# A nanobody against the helical face of ArsD

The site considered here on ArsD, the arsenite efflux transporter metallochaperone of Pseudomonadota, is a short helical stretch flanked by loops. Its surface is largely nonpolar, with proline, alanine, valine and methionine interspersed with a few polar side chains. The chemical problem is to cover these groups closely enough to exclude water without burying a polar atom that has no partner.

Target sequence: MKKLEIYDPAMCCSTGVCGPEVDPVLVQFAADLKWVAEQGVTVQRYNLGQEPQAFAANADVVKQMATGMDRLPVVLVDGEIVSAGIYLTRAQLAHKLGLA

Starting nanobody: QVQLVESGGGLVRTGGSLRLSCAASGSSLIVSVWKWYRQAPGLQREWIATIISNDHIEYASSVEGRFTGSRENEETVYLYLNNLEPEDTAVYYCEVRDLLRGKKYWGQGTQVTVSS

This is the structural model for those sequences.
Amino acid sequence: MKKLEIYDPAMCCSTGVCGPEVDPVLVQFAADLKWVAEQGVTVQRYNLGQEPQAFAANADVVKQMATGMDRLPVVLVDGEIVSAGIYLTRAQLAHKLGLA
Amino acid sequence: QVQLVESGGGLVRTGGSLRLSCAASGSSLIVSVWKWYRQAPGLQREWIATIISNDHIEYASSVEGRFTGSRENEETVYLYLNNLEPEDTAVYYCEVRDLLRGKKYWGQGTQVTVSS
């Protein structure tokens, strides 16, 4: 069973960015992650602003962040980084996970 | 604001050892990267080590095998200097980059002097 981990940048729902305004990329990504979970993949998602300890516990993620702030989100499959700095499409997620 | 204080420097003979400490105060540094640098008189500041965690430490070739870094907690790192040579004489500085807040801090340095 594959494990998908997503380390998101700091996103605060109490800001105007996290308010009632909808980011279509993030809405689609959340739907795609739900679809991924329905395929039997374990999905874990961390937000830097709320779960900094999860970031600190993964040196590969910290190393990406040290390269630049734009390296988030970092996406891992079975503990290995498969992308950084972009939100993958459903087709890309399926490919990285061997579902397609 | 974060303040960094280096300590543990001093005068030591060739072949001796020292432990340098860098302690932070002021803010939590949960997601951070620590670096050690040194600067000998008349030379440019030289990177010597990067500490992300105890399992992820990188060293400059000039000190690899002789110097060992470690991280005690979120606010403190060490640099163990072994088999010191006169060429290691320098002011040693630590730097911390707070990745959560996007800020970088330097200490004032600690002097290491290695006599022949």

Residues are numbered sequentially along each chain, rather than by an antibody scheme. The structures are generated by a model, and the effects on binding are predicted from them rather than measured.

At the start, the binder's CDR1 lays I30 on target P52 and Q53, and V31 on target P52 and M65. In CDR2, I52 covers target A59, V62 and K63, H56 touches target A59, and E58 forms a salt bridge with target K63. Framework E74 hydrogen-bonds to target Q53. In CDR3, R97 hydrogen-bonds to the backbone of target A66, L99 rests on target M65 and A66, and L100 meets target L48.

Each step applies one or two replacements to the reference, the best design so far, and is compared with it. Replacements always refer to the binder.

## The three loops along the helical stretch

Step 1, S53D + R97S, leaves predicted binding about the same, and the reference stands. Aspartate only grazes target A59, as serine did. The short serine at binder position 97 gives up arginine's hydrogen bond to the backbone of target A66. That bond appears dispensable, although the paired replacements could mask each other.

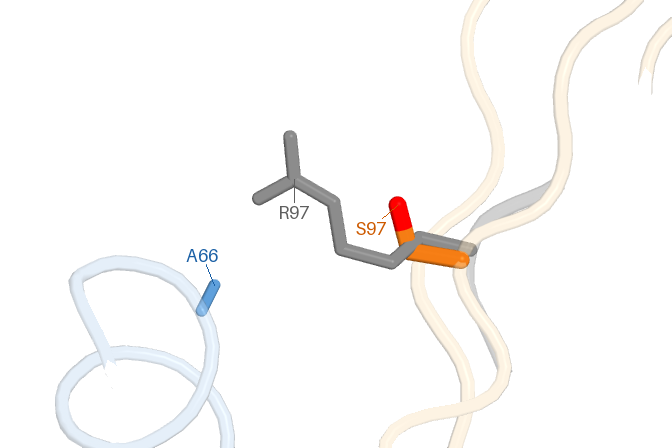
R97S beside target A66, with the old side chain in gray, the new one in orange and the target in blue. The close-ups each come from a single predicted structure, whose polar contacts are dashed; only those that persist from model to model count as bonds in the text.

Step 2, L99V, is predicted to weaken binding. Leucine lies against target M65 and A66, whereas the valine variant cannot be placed reliably. Valine is nonpolar too, but it is shorter and branches near the backbone, so it may fail to reach the same surface.

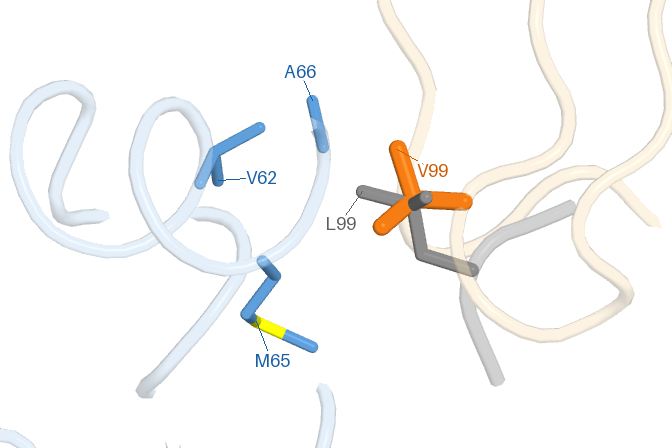
L99V with target V62, M65 and A66.

With I30T in step 3, the nanobody is less likely to bind, by the model. Isoleucine covers target P52 and Q53, and the variant's position is uncertain. Threonine keeps the branching but is smaller and carries a hydroxyl, probably a poorer match for a proline ring.

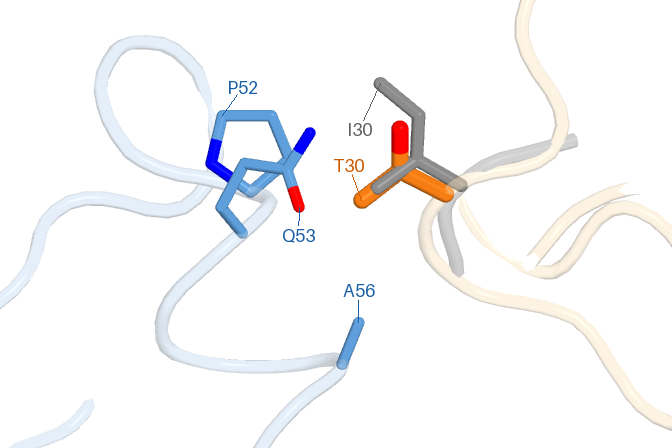
I30T near target P52, Q53 and A56.

Step 4 tries L99N, and predicted binding weakens. No dependable arrangement emerges to replace leucine's contacts with target M65 and A66. Asparagine roughly resembles leucine in outline, but its amide would be costly to strip of water against these nonpolar side chains.

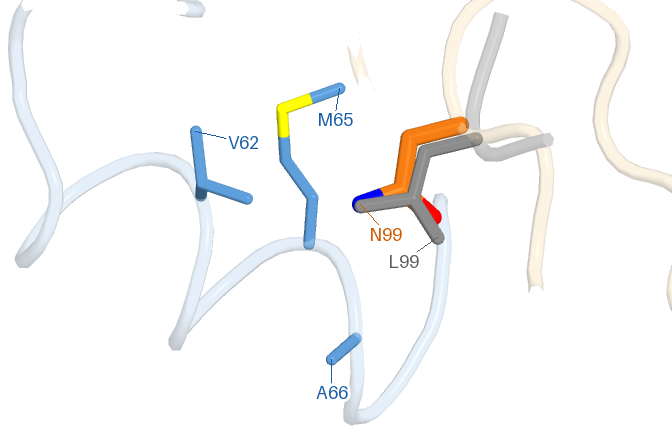
L99N alongside target V62, M65 and A66.

V31Y, in step 5, makes binding less likely in the model. Valine sits against both P52 and M65 of the target, where a phenol ring may be too bulky. Crowding is only an inference, since the variant's geometry is unresolved.

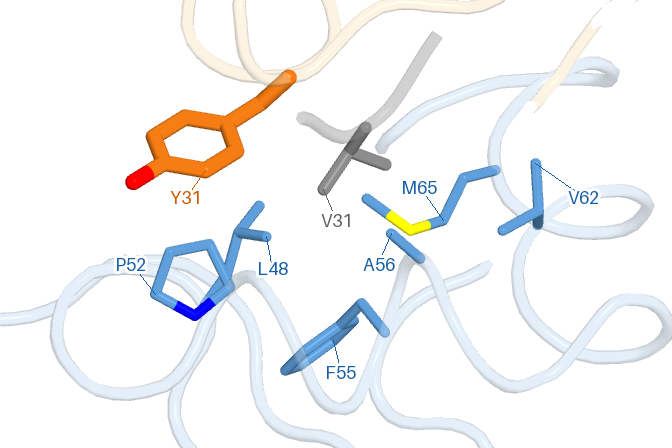
V31Y among target residues including P52, F55 and M65.

In step 6, V33F + I52V is predicted to weaken binding and yields no trustworthy complex. Binder V33 only brushes target V62 and A66, while binder I52 covers target A59, V62 and K63. The added ring could obstruct the approach, or the trimmed side chain could leave a gap; the pair does not reveal which.

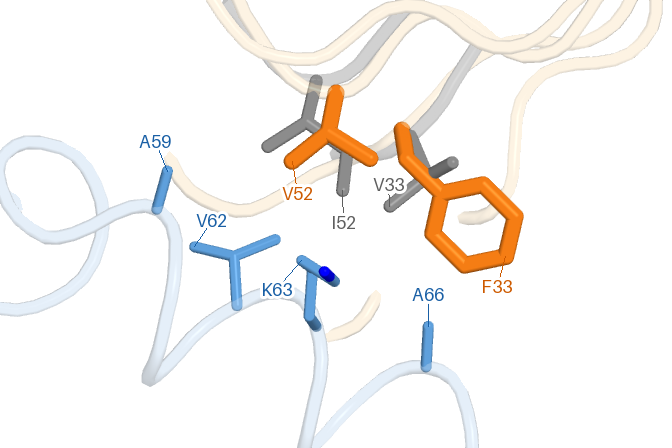
V33F + I52V with target A59, V62, K63 and A66.

Step 7, S32G + L99P, leaves the design far less likely to bind, by the model, with no settled orientation. Binder S32 has only a glancing contact with target V62, but L99 covers target M65 and A66. Glycine loosens a backbone and proline constrains it, so either loop may change shape.

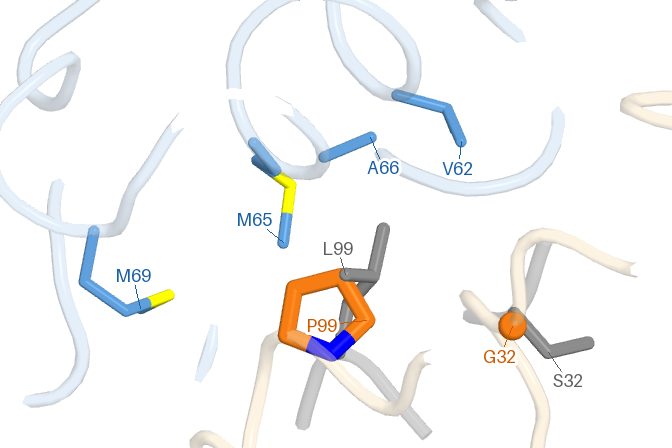
S32G + L99P near target V62, M65, A66 and M69.

For I30S + I52F in step 8, the prediction is weaker binding. Both isoleucines make nonpolar contacts, binder I30 around target P52 and binder I52 around target V62. Serine offers less surface and phenylalanine needs more room, but without a reliable structure neither can be singled out. The starting design remains the reference.

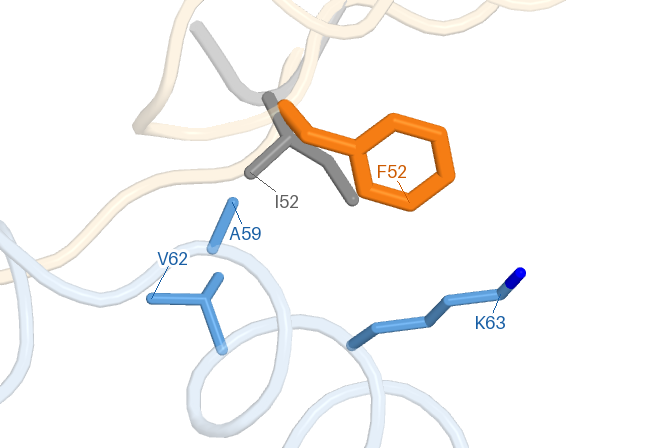
I52F, with the variant laid onto the earlier design's pose, beside target A59, V62 and K63.

Step 9, S53H, is predicted to strengthen binding and becomes the reference. Where serine hardly reaches target A59, histidine lies against target A57, N58 and A59 and hydrogen-bonds to the backbone of target A56. Its ring offers both a flat surface and a polar nitrogen, which plausibly suits small side chains that leave backbone accessible. Elsewhere, binder V31 picks up target A56, and binder L100 picks up target P52.

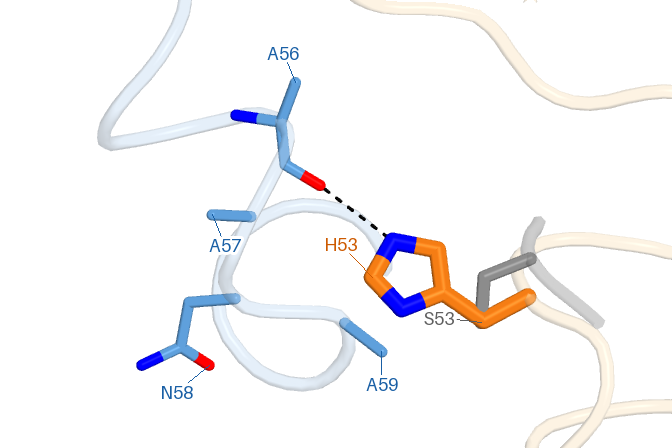
S53H with target A56, A57, N58 and A59.

## CDR3, its partner loops and the flanking surface

In step 10, I52P + L100K is predicted to weaken binding sharply, and the model finds no convincing placement. In the reference, binder I52 covers target A59, V62 and K63, and L100 covers target L48 and P52. Proline may distort CDR2, while lysine brings a charge to a nonpolar patch. Either could account for the loss.

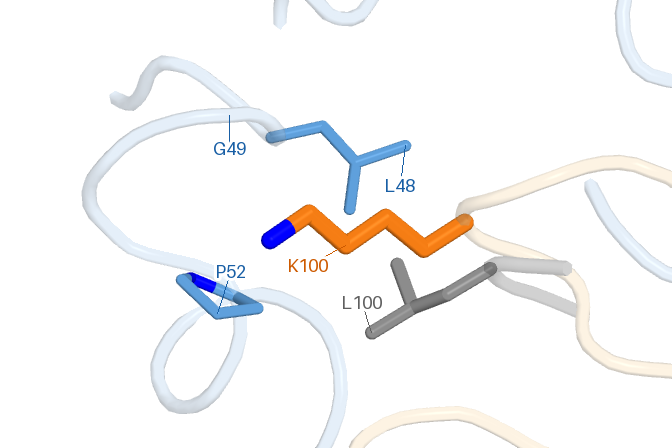
L100K near target L48, G49 and P52.

G102W, in step 11, makes the nanobody more likely to bind, by the model, and is carried forward. Glycine makes no lasting contact, whereas tryptophan spreads over target A66, G68 and M69, where the helix gives way to a loop. A broad indole can lie close to small residues and against a flexible methionine. This seems to outweigh the loss of binder R97's hydrogen bond and of the contacts V31 and L100 gained in step 9.

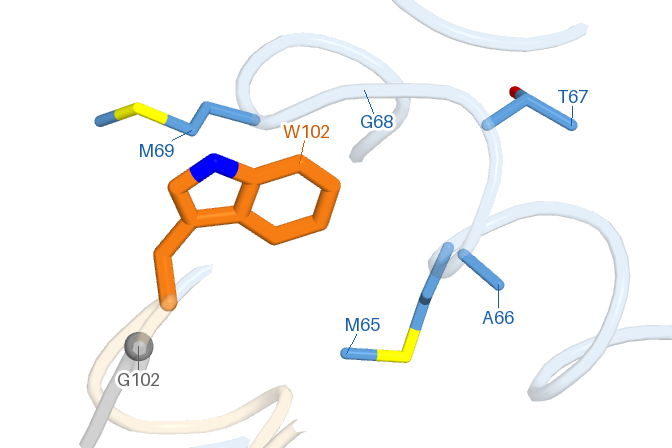
G102W with the target segment from M65 to M69.

Step 12, S32A + L100I, is predicted to strengthen binding, and both replacements join the reference. Alanine skims target V62 just as serine did, and isoleucine keeps leucine's contact with target L48. Binder E74 regains its hydrogen bond to target Q53, which had lapsed since the start. The local contacts do not explain the gain, and neither replacement can take the credit alone.

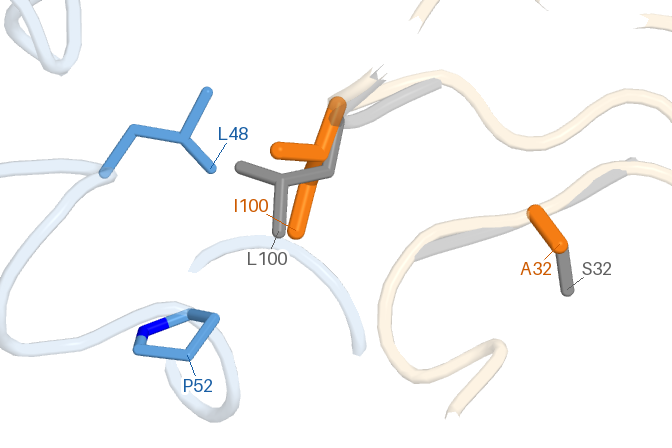
S32A + L100I, shown with target L48 and P52.

With L99W in step 13, binding is much less likely in the model. Leucine now touches target V62 as well as M65 and A66, and the tryptophan variant has no credible docked structure. Taken with valine and asparagine, this suggests that the position needs a particular nonpolar shape, which extra bulk does not supply.

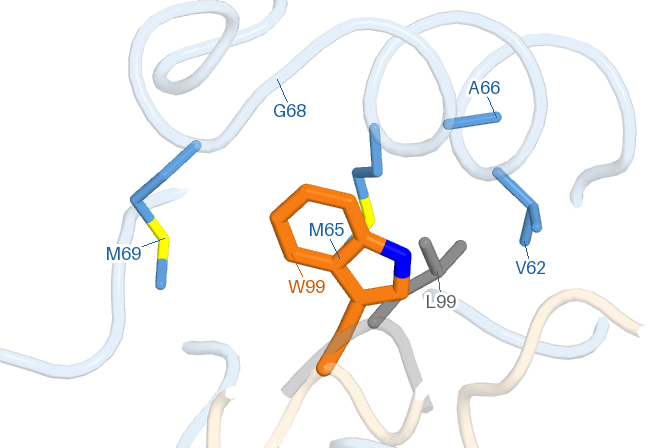
L99W among target V62, M65, A66, G68 and M69.

Step 14, W102Y, is predicted to weaken binding. Tyrosine keeps the contact with target M69 but gives up A66 and G68. Aromatic character alone seems insufficient, as the single ring spans less of this surface than the indole.

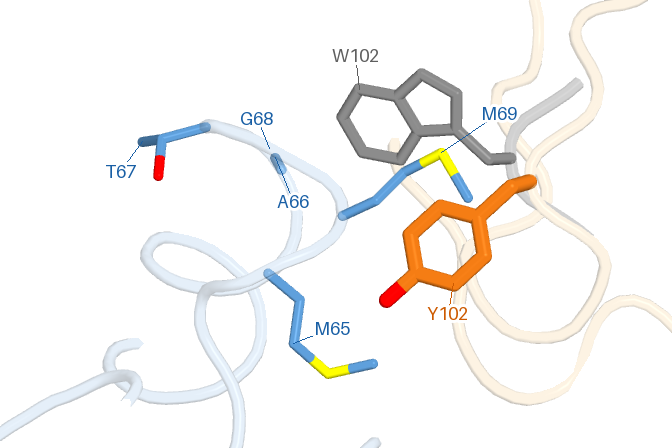
W102Y beside target A66, G68 and M69.

The model finds binding less likely after E58K + I100V in step 15. Reversing the charge removes the salt bridge to target K63, and the new lysine finds no stable partner. Valine still meets target L48, though binder L99 loses target V62. The lost charge pair is a plausible cause, but the smaller valine may contribute.

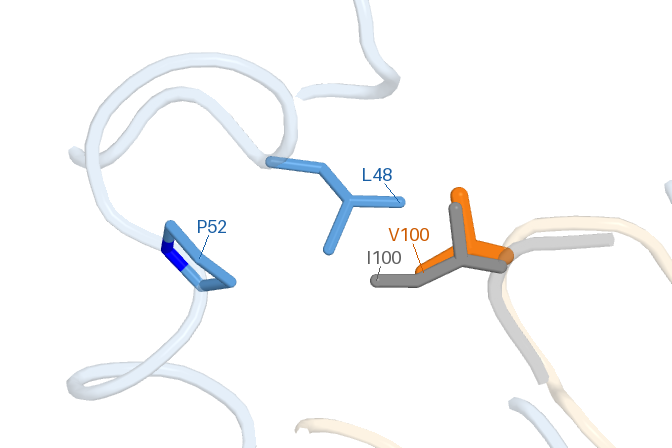
I100V with target L48 and P52.

Step 16, V31P + A32I, brings a large predicted weakening and an uncertain complex. In the reference, V31 nestles against target P52, F55 and M65, while A32 lies at the fringe of target V62. A proline followed by a bulky branched residue could reshape CDR1, though their separate effects are unknown.

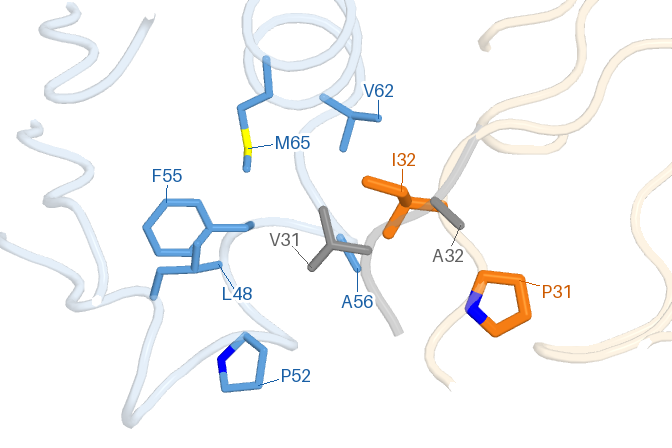
V31P + A32I, with the variant laid onto the earlier design's pose, near target P52, F55, V62 and M65.

W102K, in step 17, is predicted to weaken binding greatly. Lysine holds none of tryptophan's contacts with target A66, G68 and M69, presumably because a flexible, charged chain prefers water. Binder R97 recovers its hydrogen bond and V31 again touches target A56, but these do not compensate.

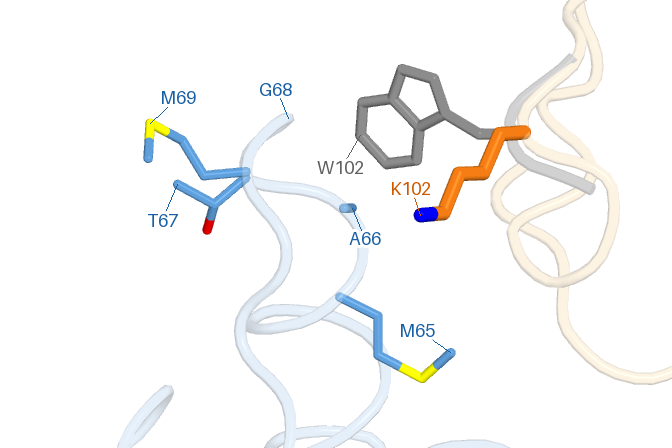
W102K next to target A66, G68 and M69.

Step 18, L99G, makes binding far less likely, by the model. Leucine's coverage of target V62, M65 and A66 shrinks to a faint touch on M65. CDR1 also shifts its contacts: V31 trades target P52 for A56 and V62, V33 meets target A66, and I30 loses target Q53. Leucine therefore seems to help position the neighboring loop as well as bury surface.

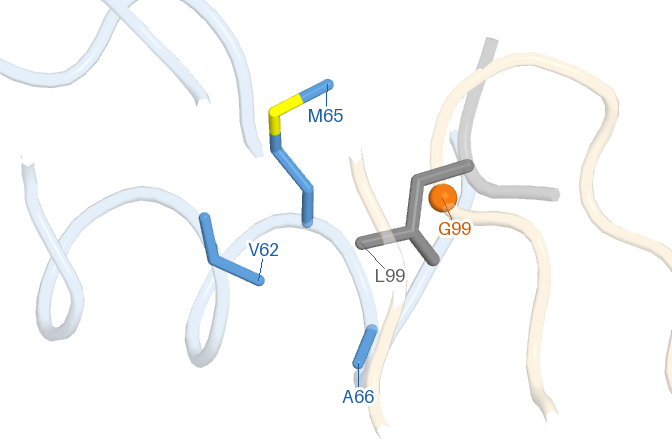
L99G with target V62, M65 and A66.

In step 19, A32V + I52V is predicted to weaken binding substantially, leaving the complex poorly defined. It enlarges a residue that only skirts target V62 and shortens one that covers target A59, V62 and K63. I52V also appears in step 6, which makes it suspect, but it is never tested alone. The reference is unchanged.

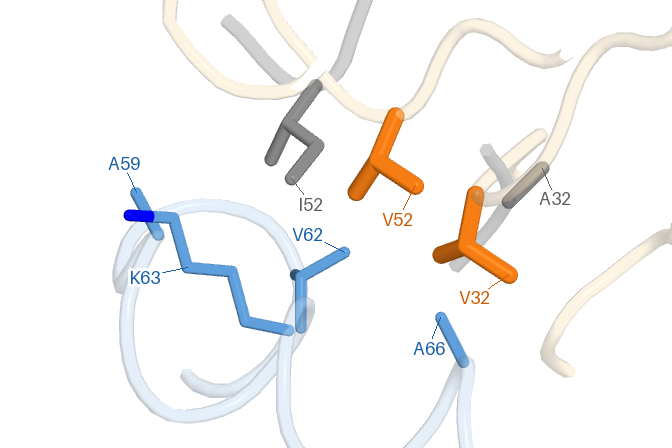
A32V + I52V near target A59, V62, K63 and A66.

## The assembled interface

The best design is the reference from step 12, carrying S32A + S53H + L100I + G102W. By the model it is far more likely to bind than the start, although its interface is predicted with only moderate confidence. In that structure, binder H53 retains only its contact with target A59, so the hydrogen bond seen in step 9 is uncertain.

Final nanobody: QVQLVESGGGLVRTGGSLRLSCAASGSSLIVAVWKWYRQAPGLQREWIATIIHNDHIEYASSVEGRFTGSRENEETVYLYLNNLEPEDTAVYYCEVRDLIRWKKYWGQGTQVTVSS

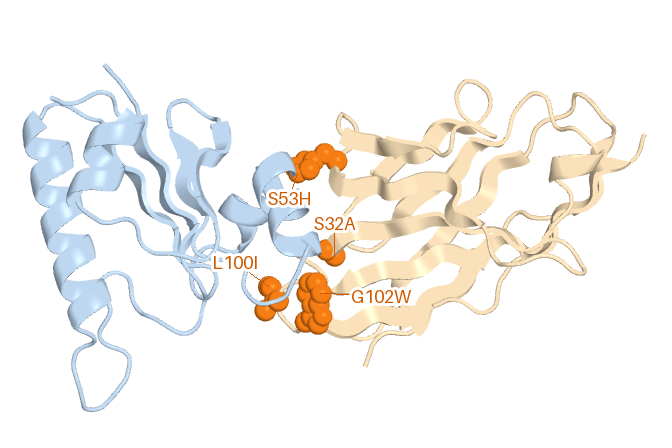
The whole final complex, with the target in pale blue, the binder in pale orange and the side chains that differ from the start as orange spheres.

## What this target wants from a binder

The predictions favor a fitted nonpolar core. Target V62, M65 and A66 call for leucine at binder position 99, where smaller, polar and larger alternatives all fare worse. The surface around target P52 suits isoleucine at binder position 30 and compact valine at 31. At the edges, the model prefers rings: histidine at binder position 53 beside target A59, and tryptophan at 102 across target A66, G68 and M69.

Evidence from paired replacements is less direct, but supports keeping binder I52 over target V62, an aliphatic side chain at binder position 100 against target L48, a small residue at binder position 32, and binder E58 opposite target K63. Binder R97's hydrogen bond appears expendable, and the value of E74's is untested.

The predictions argue against polar groups on the nonpolar contacts, aromatic bulk at binder positions 31 and 99, and lysine in place of W102. Proline in the contact loops also warrants caution, since every pair containing it is predicted to weaken binding greatly.